Side-chain replacements in a minibinder for the WNK4 kinase domain

The starting design was an 87-residue helical minibinder that laid its third helix across the protein kinase domain of human serine/threonine-protein kinase WNK4. All structures and binding outcomes described here are predictions, with no experimental measurement behind them.

Target sequence: LKFDIEIGRGSFKTVYRGLDTDTTVEVAWCELQTRKLSRAERQRFSEEVEMLKGLQHPNIVRFYDSWKSVLRGQVCIVLVTELMTSGTLKTYLRRFREMKPRVLQRWSRQILRGLHFLHSRVPPILHRDLKCDNVFITGPTGSVKIGDLGLATLKRASFAKSVIGTPEFMAPEMYEEKYDEAVDVYAFGMCMLEMATSEYPYSECQNAAQIYRKVTSGRKPNSFHKVKIPEVKEIIEGCIRTDKNERFTIQDLLAHAFF

Starting binder sequence: GPMTREEIEARMAGYEALLAEALRLQRHYRRAQRAVRARIGPELDNPAMAGTPDGKELSAIEDRLEELEIQEFIYENEIRALERLLQ

In the middle of that helix, binder residues Ile70, Phe73 and Ile74 covered a largely nonpolar target patch that included Tyr92, Phe96, Val103, Trp107 and Ile137. Acidic binder side chains around them paired with the target's Arg95, Lys100 and Arg102, while the binder's Asn77 and Glu78 hydrogen-bonded to the target loop bearing Thr85 and Ser86. Each new design was made from the best one so far, called the baseline, and compared with it.

The first design carried A81S, replacing an alanine that rested against target Thr85. Computed binding stayed about level, and the replacement was not kept. The serine preserved that contact and added a hydrogen bond to target Arg17, which may only have repaid the cost of taking both groups away from water.

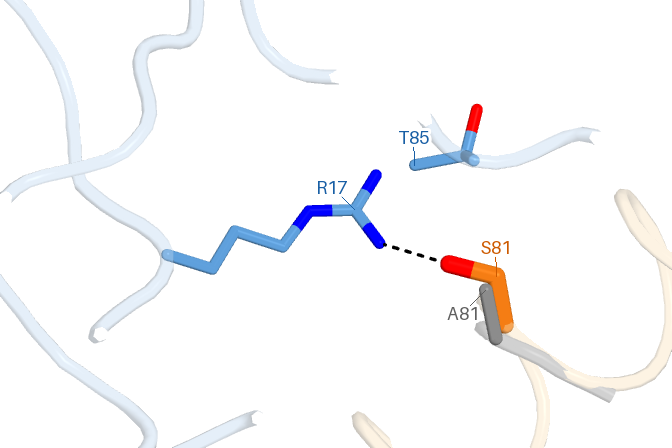
A81S beside target Arg17 and Thr85, with the old side chain in gray, the new one in orange and target residues in blue. Throughout, dashed lines are the polar contacts of just the one model drawn; only those that persist from model to model count as bonds in the text.

The next design combined D63W and I74L. Binder Asp63 had formed a salt bridge with target Arg102, and Ile74 had lain against target Ser86 and Ile137. The pair was computed to be strongly unfavorable, and no reliable bound arrangement emerged. Either the lost charge pair or the altered branching at position 74 could have been responsible.

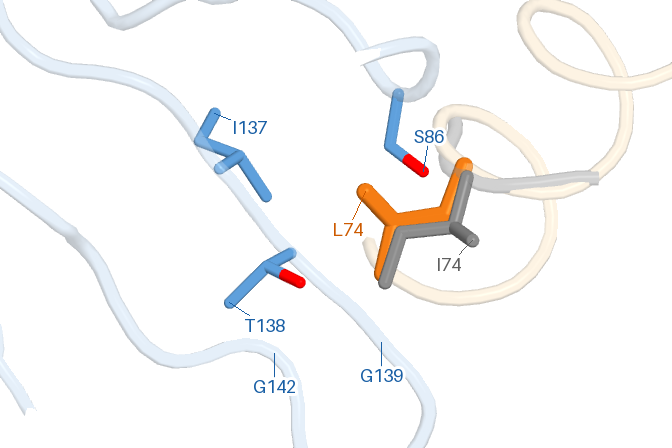
I74L laid onto the baseline pose, with target Ser86, Ile137, Thr138, Gly139 and Gly142.

F73Y added a hydroxyl to a binder ring that sat among target Gly87, Thr91, Tyr92, Arg95, Phe96 and Ile137. Computed binding went down sharply. The binder could no longer be placed with confidence, perhaps because a rigid ring in this enclosed site left the hydroxyl without room or a hydrogen-bonding partner.

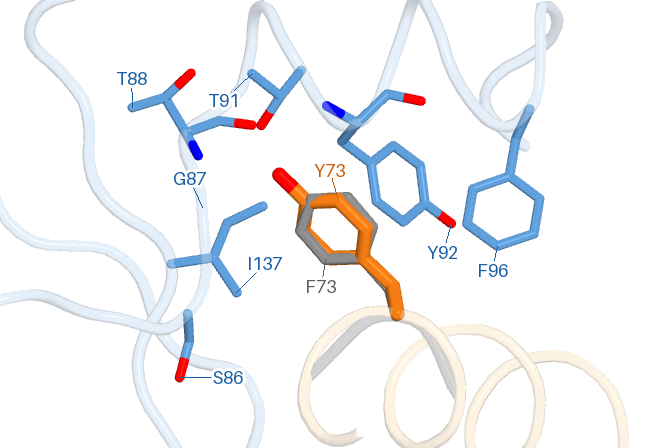
F73Y laid onto the baseline pose, with target Ser86, Gly87, Thr88, Thr91, Tyr92, Phe96 and Ile137.

Another design replaced the same ring through F73R and added E66Q, at a glutamate that had touched target Arg102 and Val103. The combination was computed to be roughly neutral, and the baseline stood. The binder shifted, leaving its Arg73 against target Tyr92 and the like-charged Arg95. Its Gln66 met target Phe96, Met99, Lys100 and Val103 and hydrogen-bonded to the target backbone at Glu98 and Lys100. Farther away, binder Met3 gained a backbone hydrogen bond with target Thr24, while binder Arg11 lost its salt bridge to target Glu26. The new contacts may have offset the missing ring, so arginine alone was not shown to be harmless.

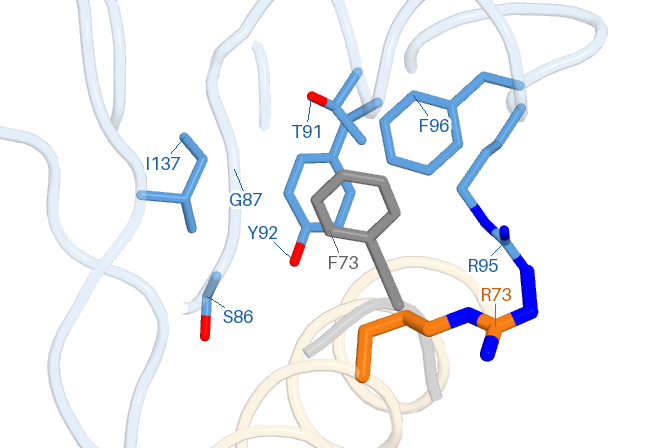
F73R among target Ser86, Gly87, Thr91, Tyr92, Arg95, Phe96 and Ile137.

S59Q and E78H were then made together. Binder Ser59 had no steady partner, whereas Glu78 lay against target Thr85 and hydrogen-bonded to it and to Ser86. This design was computed to be highly unfavorable. His78 kept both hydrogen bonds but lost the packing, and Gln59 only grazed target Arg102. Binder Glu69 also lost its hydrogen bond to target Tyr92. A carboxylate may have suited the loop's hydroxyls better than an imidazole, although neither replacement was tested alone.

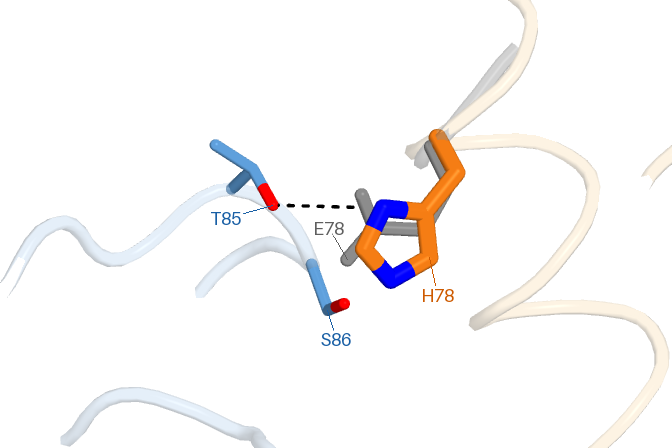
E78H beside target Thr85 and Ser86.

I70V removed a single carbon from an isoleucine seated against target Val103 and Trp107. Computed binding fell steeply, and the modelled complex had no dependable pose. The full reach of isoleucine was probably needed to fill this hydrophobic spot.

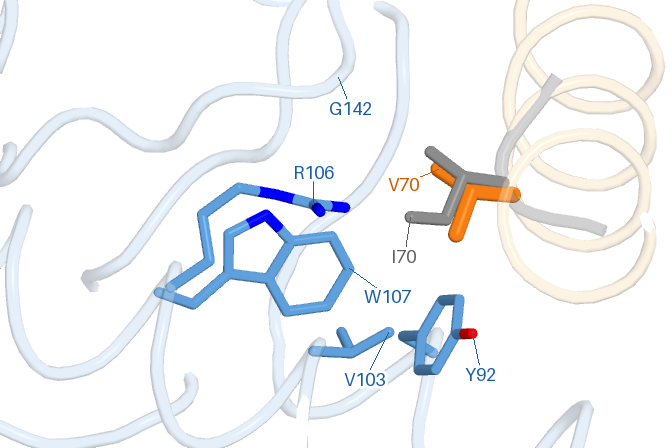
I70V laid onto the baseline pose, with target Tyr92, Val103, Arg106, Trp107 and Gly142.

E66D shortened the binder glutamate that touched target Arg102 and Val103, preserving its charge. Computed binding went up, and this design became the baseline. Asp66 lay against target Lys100 and Val103 and formed a salt bridge with Arg102, which also gained a bridge from binder Glu62. The shorter side chain plausibly held its charge in a better place along this basic edge, with less flexibility to give up on binding.

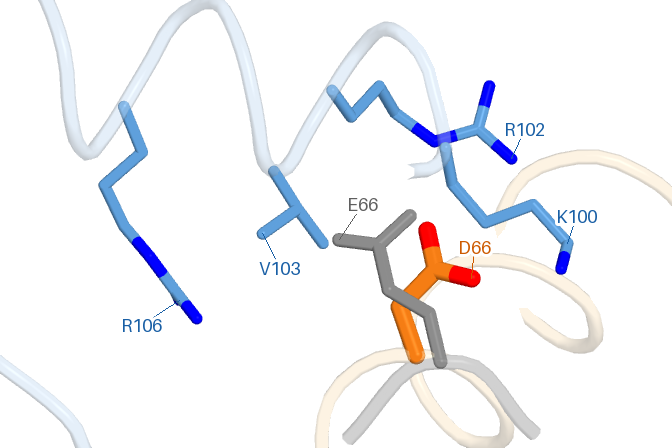
E66D with target Lys100, Arg102, Val103 and Arg106.

With Asp66 in place, P2N replaced a proline in the binder's opening loop that leaned on target Asp4. There was little change in computed binding, and the proline stayed. Asn2 merely brushed target Lys2, and the bridge from binder Glu62 to target Arg102 disappeared, suggesting that neither this bridge nor the proline contact contributed much.

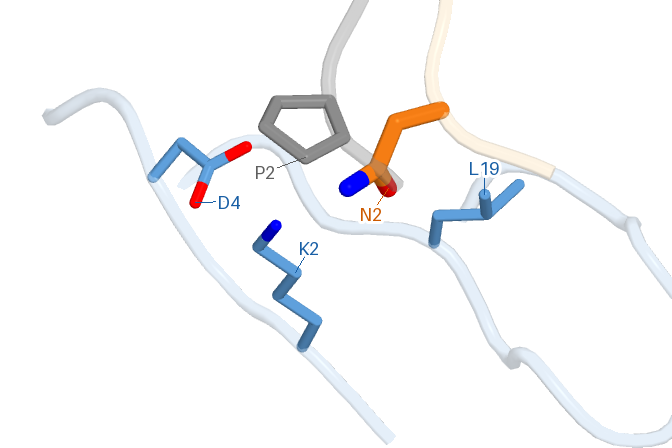
P2N near target Lys2, Asp4 and Leu19.

A81Q put a longer polar side chain in place of the alanine next to target Thr85. It was computed to be unfavorable. Gln81 still touched that threonine but added no hydrogen bond, while binder Glu62 lost its bridge to target Arg102 and binder Ile70 lost a contact with target Tyr92. Glutamine may have been too bulky here, though the contacts did not clearly explain the decline.

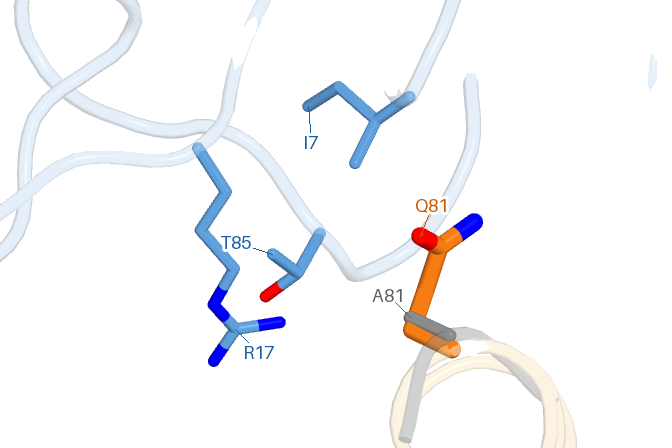
A81Q with target Ile7, Arg17 and Thr85.

E62S and E69Q together removed two negative charges from the binder. In the baseline, Glu62 bridged to target Arg102, and Glu69 hydrogen-bonded to target Tyr92 and rested on Phe96. The pair was computed to be favorable, and both replacements joined E66D in the new baseline. Ser62 made no lasting target contact, Gln69 kept both of the glutamate's interactions, and binder Ile70 again lost touch with target Tyr92. Glu69 had already lacked its original salt bridge to target Lys100, so a neutral amide may have done the same work at a lower cost of shedding water. The gain could not be assigned to either replacement alone.

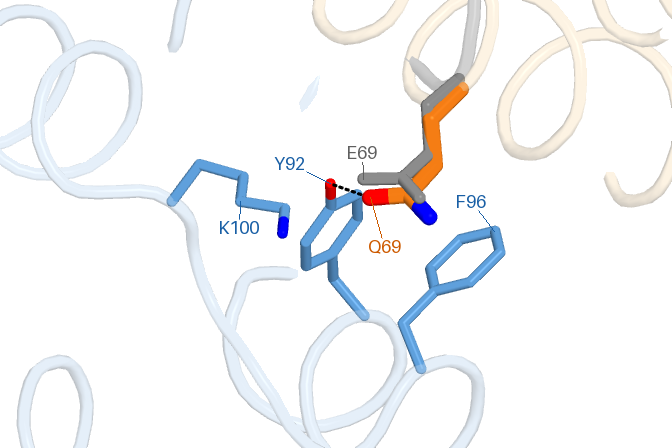
E69Q with target Tyr92, Phe96 and Lys100.

On this baseline, E21R reversed a charge on the first helix that had no steady target contact, and A81S again replaced the alanine beside target Thr85. Computed binding held about steady, and neither was adopted. Binder Arg21 found no partner, while Ser81 once more hydrogen-bonded to target Arg17.

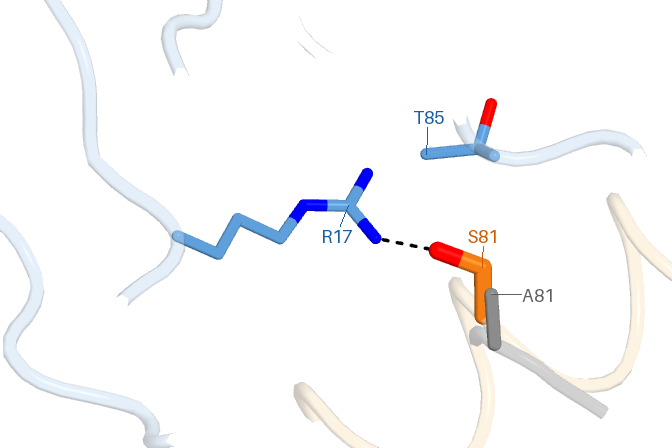
A81S, made alongside E21R, with target Arg17 and Thr85.

A81S was next made alone, at the same contact with target Thr85. It too was computed to be about neutral, and alanine remained. The hydrogen bond to target Arg17 reappeared without benefit, making it unlikely that E21R had masked a gain. An added hydrogen bond need not improve predicted binding.

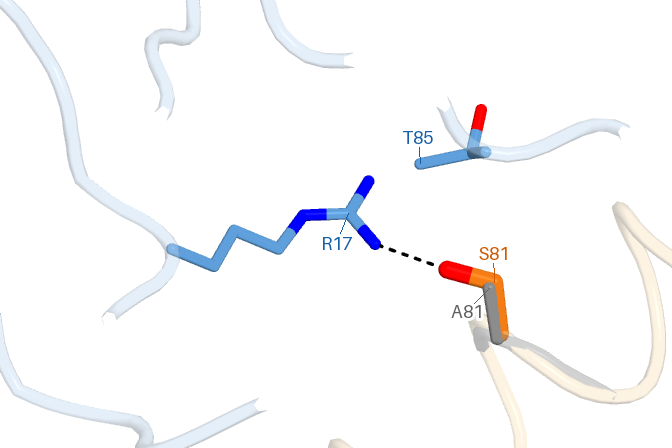
A81S alone, with target Arg17 and Thr85.

P2A returned to the binder proline that touched target Asp4. Computed binding scarcely moved, and the baseline was retained. Ala2 had no persistent contact with the target, a further sign that this loop position bore little of the load.

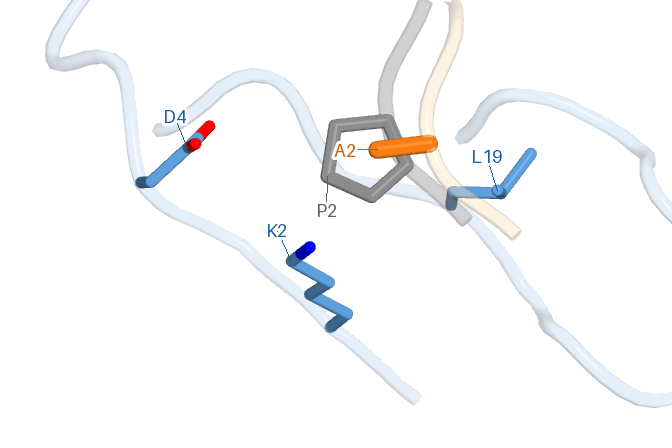
P2A near target Lys2, Asp4 and Leu19.

I74V trimmed the isoleucine lying against target Ser86 and Ile137. Computed binding went down by a wide margin. Val74 kept the target's Ile137 but left Ser86, meeting Tyr92, Trp107, Gly139 and Gly142 instead. These new neighbors probably reflected a helix that had settled differently around the smaller side chain, without a better fit.

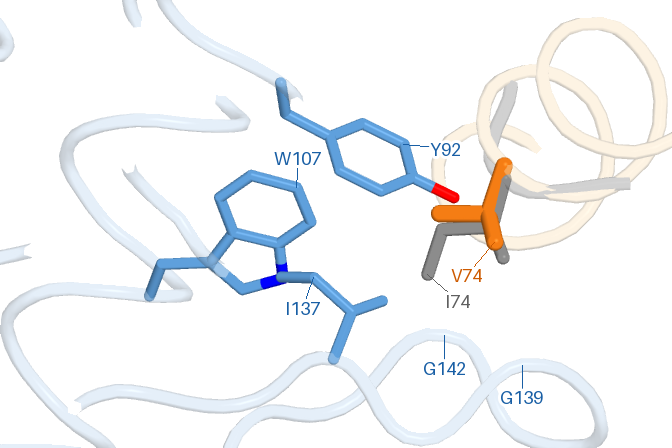
I74V with the baseline binder laid onto the new pose, showing target Tyr92, Trp107, Ile137, Gly139 and Gly142.

I74T placed a small polar side chain at that same contact with target Ser86 and Ile137. It was computed to be unfavorable, though less severely than valine. Thr74 stayed against target Ser86 and touched Gly139 but lost Ile137. Since the more polar residue did less harm, hydrophobicity alone could not explain the position. Isoleucine's shape may have let it reach both original partners at once.

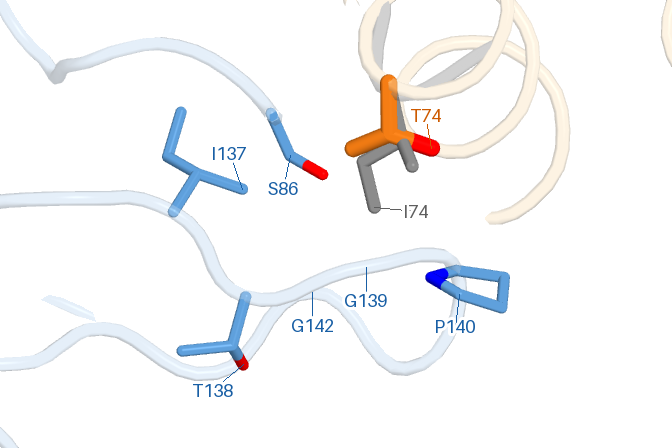
I74T with target Ser86, Ile137, Thr138, Gly139, Pro140 and Gly142.

R84K exchanged one basic residue for another near the binder's C terminus, where the arginine had no regular target partner. Computed binding was essentially unchanged, and the replacement was left out. The lysine likewise made no steady contact, as expected of a position outside the interface.

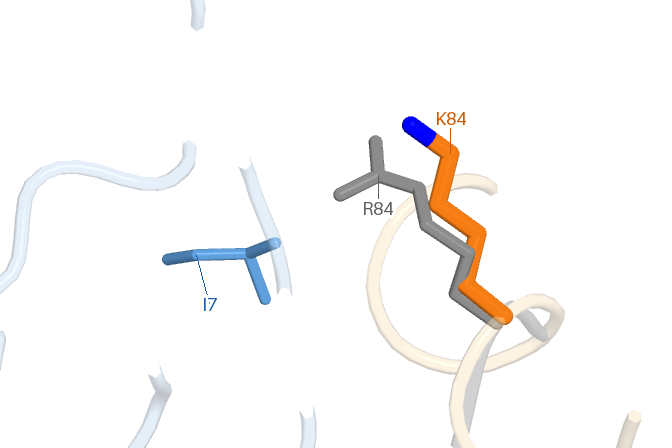
R84K with target Ile7.

The best design overall carried E62S, E66D and E69Q. Its computed binding was better than that of the starting design, and its interface was predicted with confidence. In that complex, binder Asp66 still lay against target Lys100 and Val103, but the salt bridge to target Arg102 came from binder Asp63, so the bridges that first accompanied E66D were not lasting features.

Final binder sequence: GPMTREEIEARMAGYEALLAEALRLQRHYRRAQRAVRARIGPELDNPAMAGTPDGKELSAISDRLDELQIQEFIYENEIRALERLLQ

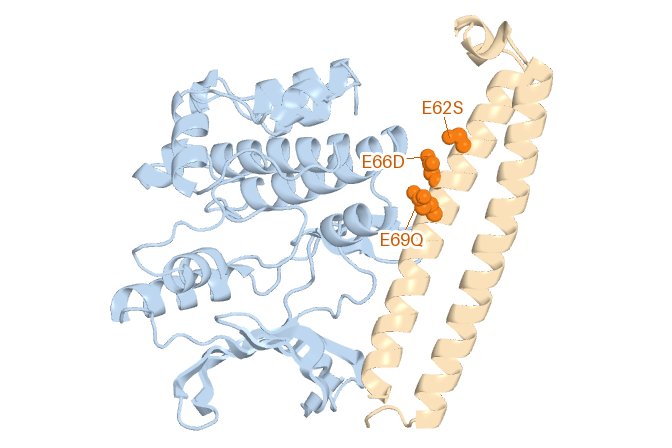
The whole final complex, with the target in pale blue, the binder in pale orange and the side chains changed by E62S, E66D and E69Q as orange spheres.

For this face of WNK4, the predictions favored a closely fitted hydrophobic center on the binder's third helix: Ile70 against target Val103 and Trp107, Phe73 among target Tyr92, Phe96 and Ile137, and Ile74 spanning target Ser86 and Ile137. Beside it they favored a short acidic side chain at binder position 66 and, as a pair, neutral serine at 62 and glutamine at 69. The best design also retained Asp63 opposite target Arg102, Glu72 and Glu76 opposite target Arg95, and Asn77 and Glu78 at the target's Thr85 and Ser86 loop, although none of these was varied alone. Binder positions 2, 21 and 84 tolerated what was tried, and position 81 accepted a small alanine or serine. The changes to avoid, on these predictions, were shortening either central isoleucine, adding a hydroxyl to Phe73, placing glutamine at 81, and the combinations D63W with I74L and S59Q with E78H.